The target is a B3/B4 tRNA-binding domain-containing protein from Paracoccaceae.

Target sequence: MGDALEFAIDTRVVEAFPEVQVLAIRARIEDQSALITGLQSIGPRIEASVSELAAIEPLSSLPNIARWRMAYGQLGVKPSKFLSSIEALLKRAKKGQMADIGIPVVDLYNAVSVLHRVPMGAYDADRLSPVPLIMRLANPEEDAFTPLGGRSDDFPLNPKLVVYAQNDEVLCWGFNTRDSAKSAVTEASRDVLFFSETSVSDGRDDAVQALEHLSEIIAAHGGQVSKVAIFDAVHSSGLIAALD

Starting minibinder sequence: FSEEFKDFLERLKEKAEGVKSMEEFRNLKFAFREAALFQATPEEVKELERLIKELREEVEERLEAQQ

Predicted structure:
């Protein structure tokens, strides 16, 4: 799209999760392959951070993970089956295997997510509709979801489930658990919206630091990046401007 | 491997039979790698990568034969 995107956290999400915050940046990346060097440059920091995880058992002893588990417990899904993205990534990292998708933007934001221990996700802005993007409760009777690499039947919808959506199309299921195939970043993506979230106010600084670090890496390797936008119960909507 | 993971691999095989270009295969590969982040063990990820390599060769041969 190349236009500004309206984002909002729906009132019912704020009521259910009064400390939720959504943080976003938008980036223009003409050459994703340029980010590979940036990803390599943070490898030593990631190795050090992952080494610290080896001593942490269980992962839920990390406050960020414990708080996401509490939030997921309110989603009307089986918590043992559906994890926040950051818990899934940390479980892999702890076992010595960082995610390696093969899309530079995706591998970069997953690495930053692990390093800062916050969830991070992205949408290809050119694959979005020109309507508001809303974090809201799911509408099982109307909503459609096409999970990336999965079947819709494996991701049930219910009225307590938090989703990102445009109109009746779910873009991300369960806060940050699974992206839609329809808006996912590809190796051809150039205009990218990055999101992080926190379920509690104390998590804001870590999410800000993660997005700022991502921005620094992108900018150092030929990309353009916006400032971090923050949405919460007090400022629950606004525009995410396009970059030229 | 879990039954869920075995089913996951079968779905990949079925979808790979339907791709019409190597670009479609690459996109299928990326999608299944992302899905595996949330449900597969490290041993299962190694098996996924083995299957991806095998399927790439099979798809490439099939598509070349169709030209």
């Amino acid at each position: 799209m190349g236009d500004a995107l309206e984002f909002a956290i729906d009132t019912r999400v704020v009521e259910a999760f009064p400390e939720v915050q959504v943080l976003a940046i938008r980036a223009r990346i003409e050459d994703q392959s340029a980010l590979i060097t940036g990803l390599q440059s943070i490898g030593p920091r990631i190795e050090a951070s992952v080494s610290e995880l080896a001593a942490i058992e269980p992962l839920s002893s990390l406050p960020n993970i414990a708080r996401w588990r509490m939030a997921y417990g309110q989603l009307g899904v089986k918590p043992s089956k559906f994890l926040s993205s950051i818990e899934a990534l940390l479980k892999r990292a702890k076992k010595g295997q960082m995610a390696d998708i093969g899309i530079p933007v995706v591998d970069l934001y997953n690495a930053v997510s692990v390093l800062h221990r916050v969830p991070m996700g992205a949408y290809d802005a050119d694959r979005l509709s020109p309507v508001p993007l809303i974090m809201r409760l799911a509408n099982p009777e109307e909503d459609a979801f096409t999970p990336l690499g999965g079947r819709s039947d494996d991701f049930p919808l219910n009225p307590k489930l938090v989703v990102y959506a445009q109109n009746d199309e779910v873009l991300c299921w369960g806060f940050n658990t699974r992206d839609s195939a329809k808006s996912a970043v590809t190796e051809a993506s150039r205009d990218v919206l990055f999101f992080s979230e926190t379920s509690v106010s104390d998590g804001r600084d870590d999410a800000v630091q993660a997005l700022e670090h991502l921005s620094e890496i992108i900018a150092a390797h030929g990309g353009q990046v916006s400032k971090v936008a923050i949405f919460d119960a007090v400022h629950s909507s606004g525009l995410i401007a396009a970059l030229d | 491997f879990s039954e869920e993971f075995k089913d996951f691999l079968e779905r990949l095989k079925e979808k790979a039979e339907g791709v019409k270009s190597m670009e479609e295969f690459r996109n299928l590969k990326f999608a299944f790698r992302e899905a595996a982040l949330f449900q597969a063990t490290p041993e299962e990820v190694k098996e996924l990568e083995r299957l991806i390599k095998e399927l790439r060769e099979e798809v490439e041969e099939r598509l070349e034969a169709q030209q």

All structures and changes in binding described here are computational predictions rather than experimental observations.

Trial 1 made V45T in the binder's third helix and ranked higher than the starting design. The valine had packed against target Q97, whereas the threonine hydrogen-bonded to target R92. Threonine keeps valine's size and branched shape while adding a hydroxyl, which probably suited these polar neighbors. This variant became the working design.

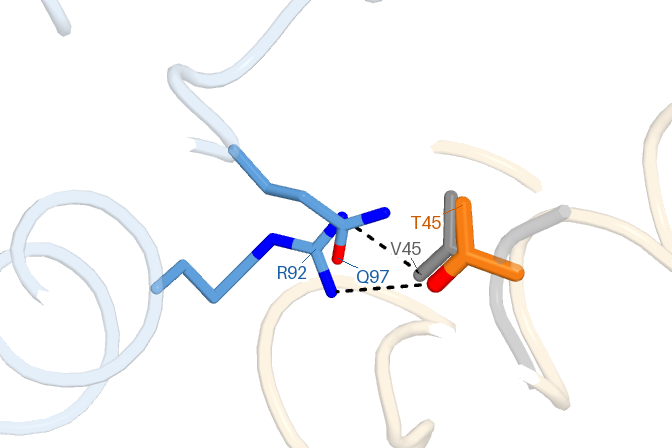
V45T beside target R92 and Q97, with the old side chain in gray, the new one in orange and the target's residues in blue. Each close-up shows one of several predicted models, with close polar atoms joined by dashes; the description keeps to bonds found in a majority of the models.

Trial 2, L37M in the second helix, ranked far lower than the working design. The leucine had rested against target R92, A99 and I101, and the methionine kept these contacts and reached L89 as well. The contacts do not explain the drop, although a flexible, unbranched chain may fit this largely hydrophobic site less snugly. L37 was kept.

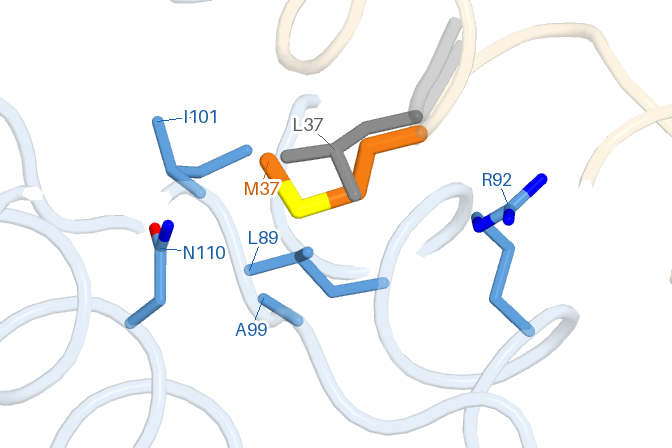
L37M among target L89, R92, A99 and I101.

In trial 3, R11Q+E34T was predicted to be very harmful and was discarded. In the first helix, Q11 removed a positive charge close to target R151, packed against G150 and R151, and hydrogen-bonded to the R151 backbone. In the second helix, the short T34 still touched target L148 but lost the glutamate's contact with I101. Binder F38 also gained target L89, while binder P42 lost Q97. The shorter reach at position 34 is a plausible cause, but the two substitutions were not separated.

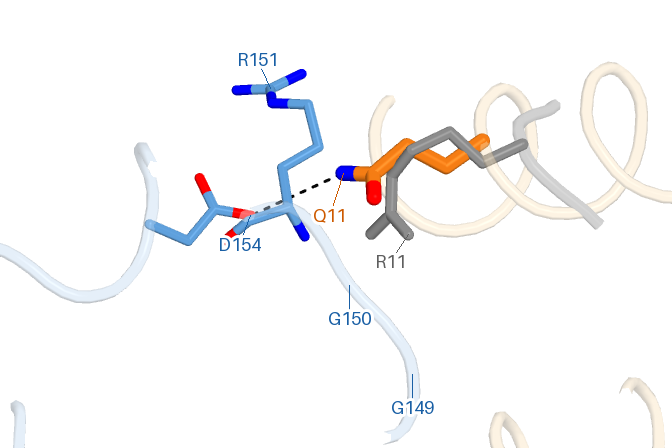
R11Q near target G149, G150 and R151.

P42Q, in trial 4, was inferior to the working design by the score. The proline at the start of the third helix had packed against target K95 and Q97, and the glutamine retained only Q97. The compact ring may have presented a better surface to K95, and proline also tends to suit the first turn of a helix. P42 stayed.

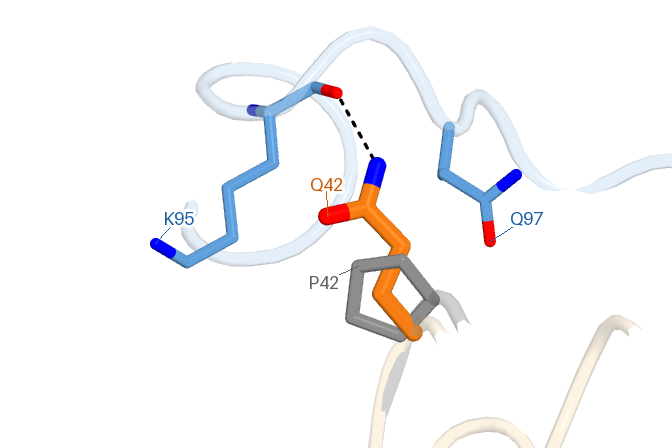
P42Q next to target K95 and Q97.

Trial 5 combined E34F+L37Q and ranked far lower. The original second-helix residues had both touched target I101, with E34 also meeting L148 and L37 meeting R92 and A99. The variant could not be placed reliably on the target, so its contacts were unknown and it was dropped. A bulky ring at 34 or a polar amide in the hydrophobic site at 37 could each have been responsible.

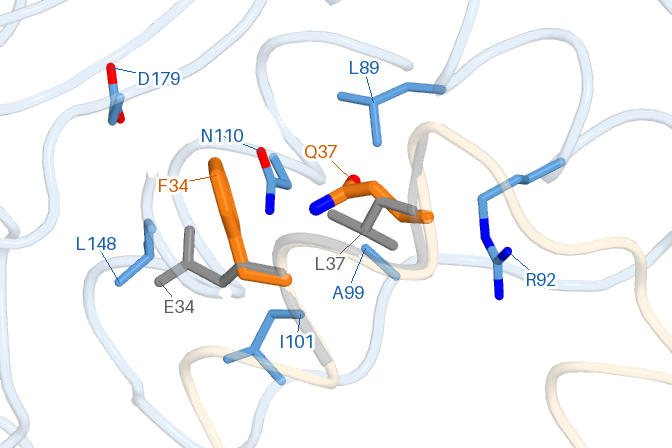
E34F+L37Q laid onto the earlier design's pose, with target L89, R92, A99, I101 and L148.

The substitutions of trial 6, R11E+A36E, were together predicted to be very harmful. R11 had lain against target R151, and the backbone of A36, in the second helix, had hydrogen-bonded to target R92. Glutamates might seem natural partners for those arginines, yet no dependable binding arrangement emerged. The old contacts did not reveal which change was at fault, and neither was kept.

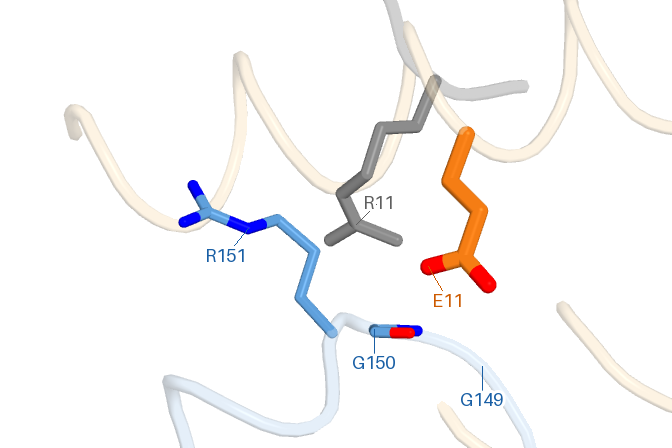
R11E with target G149, G150 and R151.

Trial 7 tested F8I+F38L, which was far inferior by the score. F8 in the first helix had only grazed target G149, while F38 in the second had packed against S85 and A88 on a target helix. With both rings replaced by smaller aliphatic groups, the position of the binder became uncertain. Lost surface at 38 or disturbed packing within the binder at 8 may have contributed. Both phenylalanines remained.

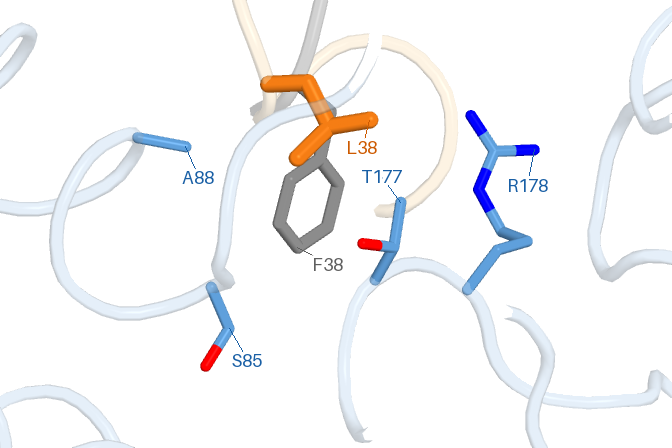
F38L near target S85, A88, T177 and R178.

F32L+R33K ranked far lower in trial 8 and was set aside. In the second helix, L32 touched target G149 as the phenylalanine had. K33 still packed against target I101, but its hydrogen bond went to the backbone of D100, where the arginine's had gone to that of I101. Binder E34 lost I101, while L37 gained a backbone hydrogen bond to target R92 and F38 reached L89. These chemically conservative changes may have shifted how the helix sat, though neither could be blamed alone.

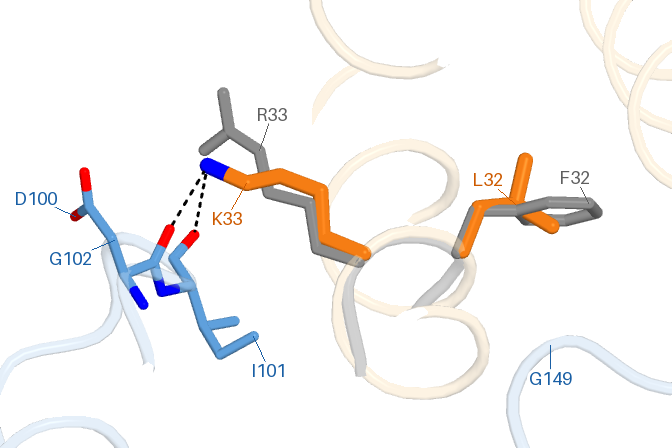
F32L+R33K with target D100, I101, G102 and G149.

For trial 9, E34L+T45S, the predicted effect was very harmful. E34 had lain against target I101 and L148, and T45 had hydrogen-bonded to target R92. Leucine looked compatible with those hydrophobic neighbors and serine retained a hydroxyl, but the model found no convincing placement for the variant. Position 34 may need a polar tip, or position 45 its methyl branch. The working design was unchanged.

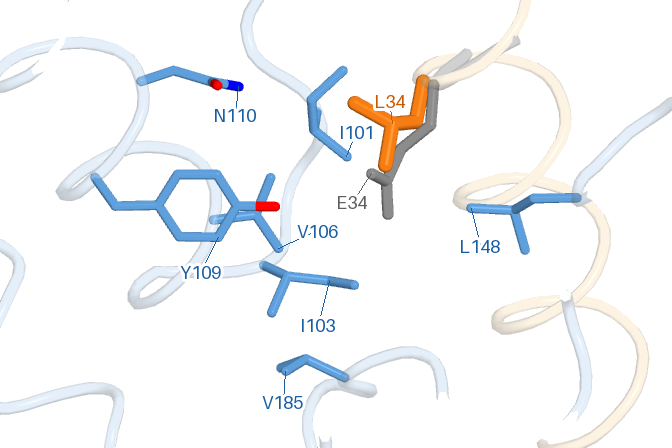
E34L with target I101, I103, L148 and nearby residues.

Trial 10 introduced E34Q+L37I, which ranked higher. Q34 kept the glutamate's packing against target I101 and L148 without its negative charge. I37 held on to target R92, A99 and I101 and added A88 and L89. Binder F38 also gained target T177, and T45 gained packing against Q97. A neutral amide may be easier to bury beside hydrophobic residues, and isoleucine's branching may fill its site better, but the credit belonged to the pair. Both were carried forward with V45T as the new working design.

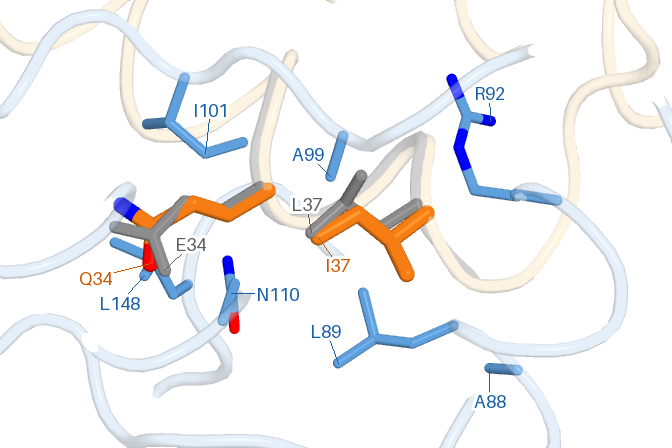
E34Q+L37I among target A88, L89, R92, A99, I101 and L148.

In trial 11, T45I ranked far below the new working design. The threonine had hydrogen-bonded to target R92 and Q97 and packed against Q97, whereas the isoleucine merely packed against R92. The backbone hydrogen bonds from binder A36 and A40 to R92 disappeared too. This suggested that a small residue with a hydroxyl helped hold the arginine in a wider network, which a larger nonpolar one disrupted. T45 was retained.

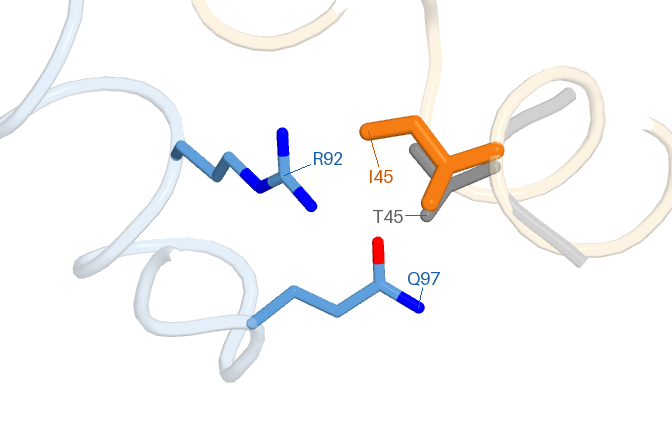
T45I beside target R92 and Q97.

A35L+A36L, the pair in trial 12, was far inferior by the score. In the second helix, A35 had packed against target G149, and the A36 backbone had bonded to target R92. The variant had no trustworthy bound structure and was not adopted. Alanines allow a helix to approach closely, so one or both leucines may have left too little room.

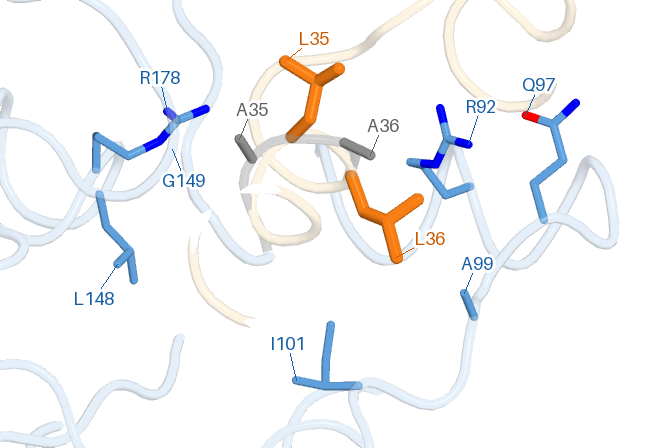
A35L+A36L with target R92, I101, L148, G149 and R178.

Trial 13 applied P42Q to the updated working design, and the substitution was again predicted to be harmful. The proline's contact with target K95 gave way to a glutamine contact with Q97. The same loss in a different background supported a preference for proline here, and it was kept.

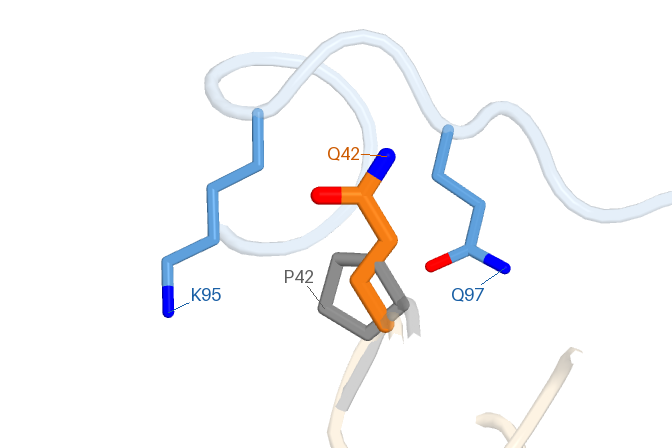
P42Q in the updated design, with target K95 and Q97.

A35L alone, in trial 14, ranked far lower. The leucine still touched target G149 and extended to R178, and binder R11 gained a hydrogen bond to the G149 backbone. The added contacts did not account for the drop, but a large side chain facing a glycine loop may have prevented a close fit. This substitution was enough to lower the ranking sharply without A36L, and A35 stayed.

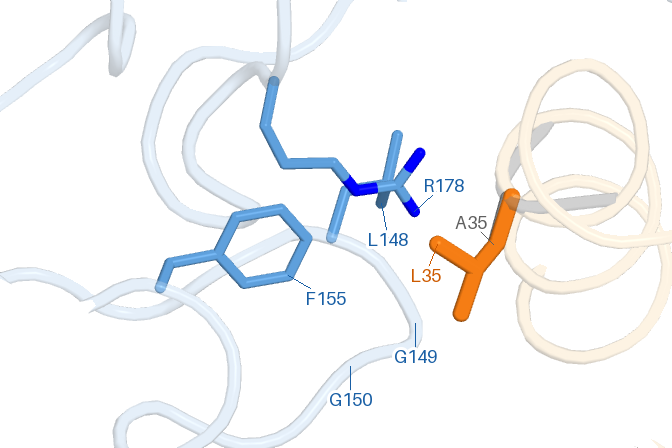
A35L near target L148, G149, G150 and R178.

Trial 15 paired E17P+P42L and was inferior by the score. Position 17, in the first helix, had no persistent target contact with either residue, though proline could have strained that helix. L42 exchanged target K95 for Q97, just as glutamine had. The result fitted a role for the proline's contact with K95, without ruling out a cost from E17P. Neither change was retained.

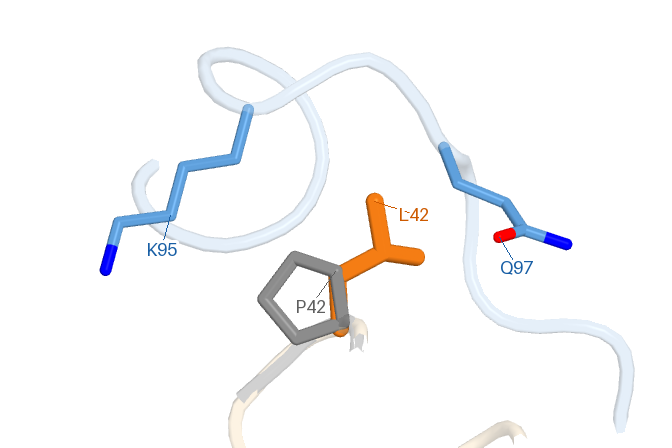
P42L beside target K95 and Q97.

With F30A+T41A, trial 16 ranked far lower and was discarded. In the second helix, F30 had covered target I101, G102, I103 and E187, of which alanine reached only I103. Position 41, in the loop before the third helix, went from brushing target Q97 to brushing R92. Binder R26 gained packing on target E187 and Q39 a hydrogen bond to R178, while T45 lost its packing on Q97. Removing the broad aromatic surface was the likelier cause, although it was not tested alone.

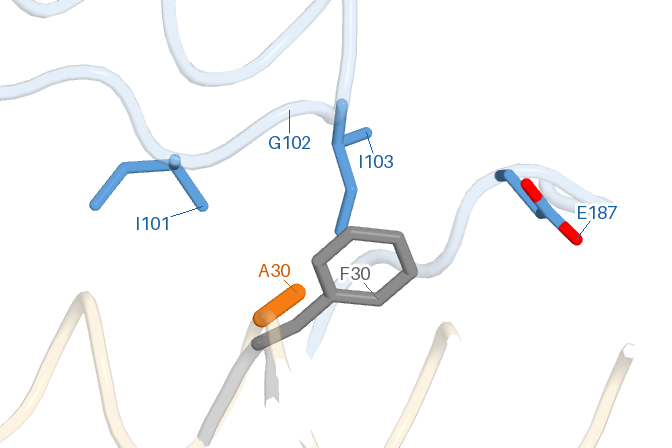
F30A with target I101, G102, I103 and E187.

A40S, in the same binder loop, was predicted to be harmful in trial 17. The serine preserved the backbone hydrogen bond to target R92 and added another through its side chain, but binder T45 no longer packed against target Q97. The new hydroxyl may have rearranged an already satisfied network around R92. A40 was kept.

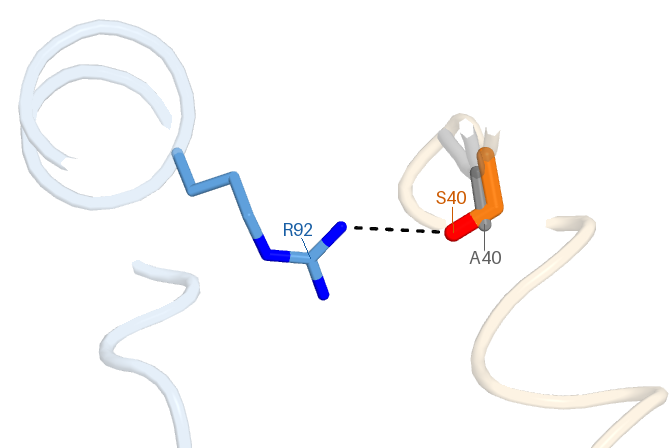
A40S next to target R92.

Trial 18, F38Q+A40V, was predicted to be harmless, ranking about level with the working design. F38 had packed against target S85, A88 and T177. Q38 kept A88, packed against L83 and hydrogen-bonded to the L83 backbone, while V40 preserved the backbone bond to target R92. Binder R11 and Q39 gained hydrogen bonds to the target's G149 backbone and R178, respectively. Polar contacts may have offset the lost ring, but with no gain the pair was not adopted.

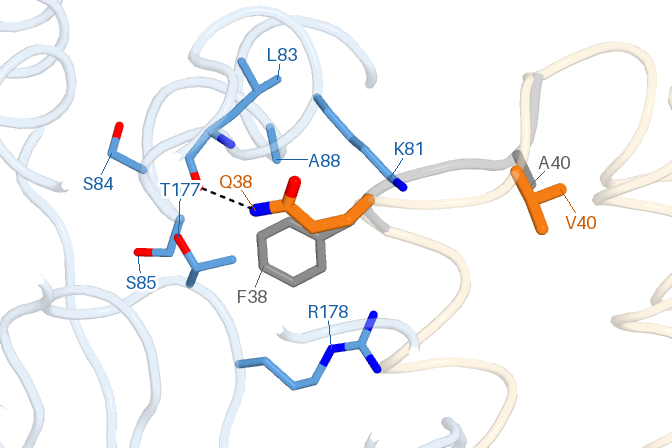
F38Q+A40V with target L83, S85, A88, T177 and R178.

The best design overall was the one from trial 10, carrying E34Q+L37I+V45T. It ranked far higher than the starting design, and its interface was predicted with confidence.

Final sequence: FSEEFKDFLERLKEKAEGVKSMEEFRNLKFAFRQAAIFQATPEETKELERLIKELREEVEERLEAQQ

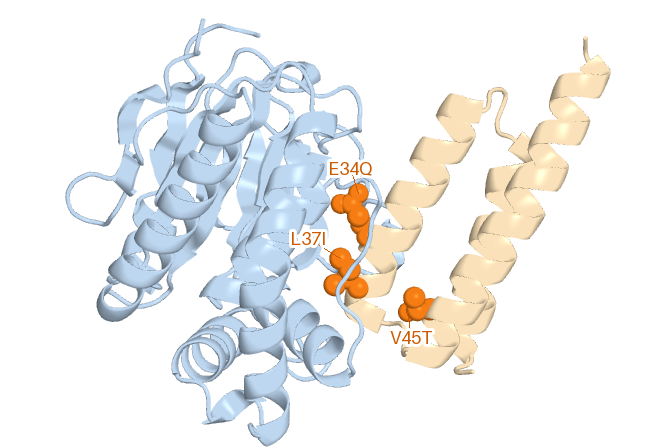
The final complex, with the target in pale blue, the binder in pale orange and the side chains that differ from the start as orange spheres.

The predictions favored a binder whose second helix lay closely across target I101 and its neighbors. That meant an aromatic F30 over target I101–I103, R33 bonded to the I101 backbone, a neutral, polar Q34 spanning I101 and L148, and a branched, hydrophobic I37 among A88, L89, R92 and A99, although these preferences rested mostly on paired substitutions. A small A35 was favored opposite target G149, with A31 and F32 meeting the same loop. Around target R92, the predictions favored the hydroxyl of T45, backbone hydrogen bonds from A36 and A40, and P42 against nearby K95. Salt bridges from binder D7 to target R151 and from R26 to E187 completed the modelled interface but were never varied, and position 38 accepted glutamine alongside A40V.

The clearest things to avoid were methionine at 37, leucine at 35, isoleucine at 45, serine at 40 and replacing the proline at 42. Threonine, leucine and phenylalanine at 34 appeared only in pairs that ranked far lower. Extra contacts alone were a poor guide, as the predictions favored them when the close fit and the network around target R92 were also preserved.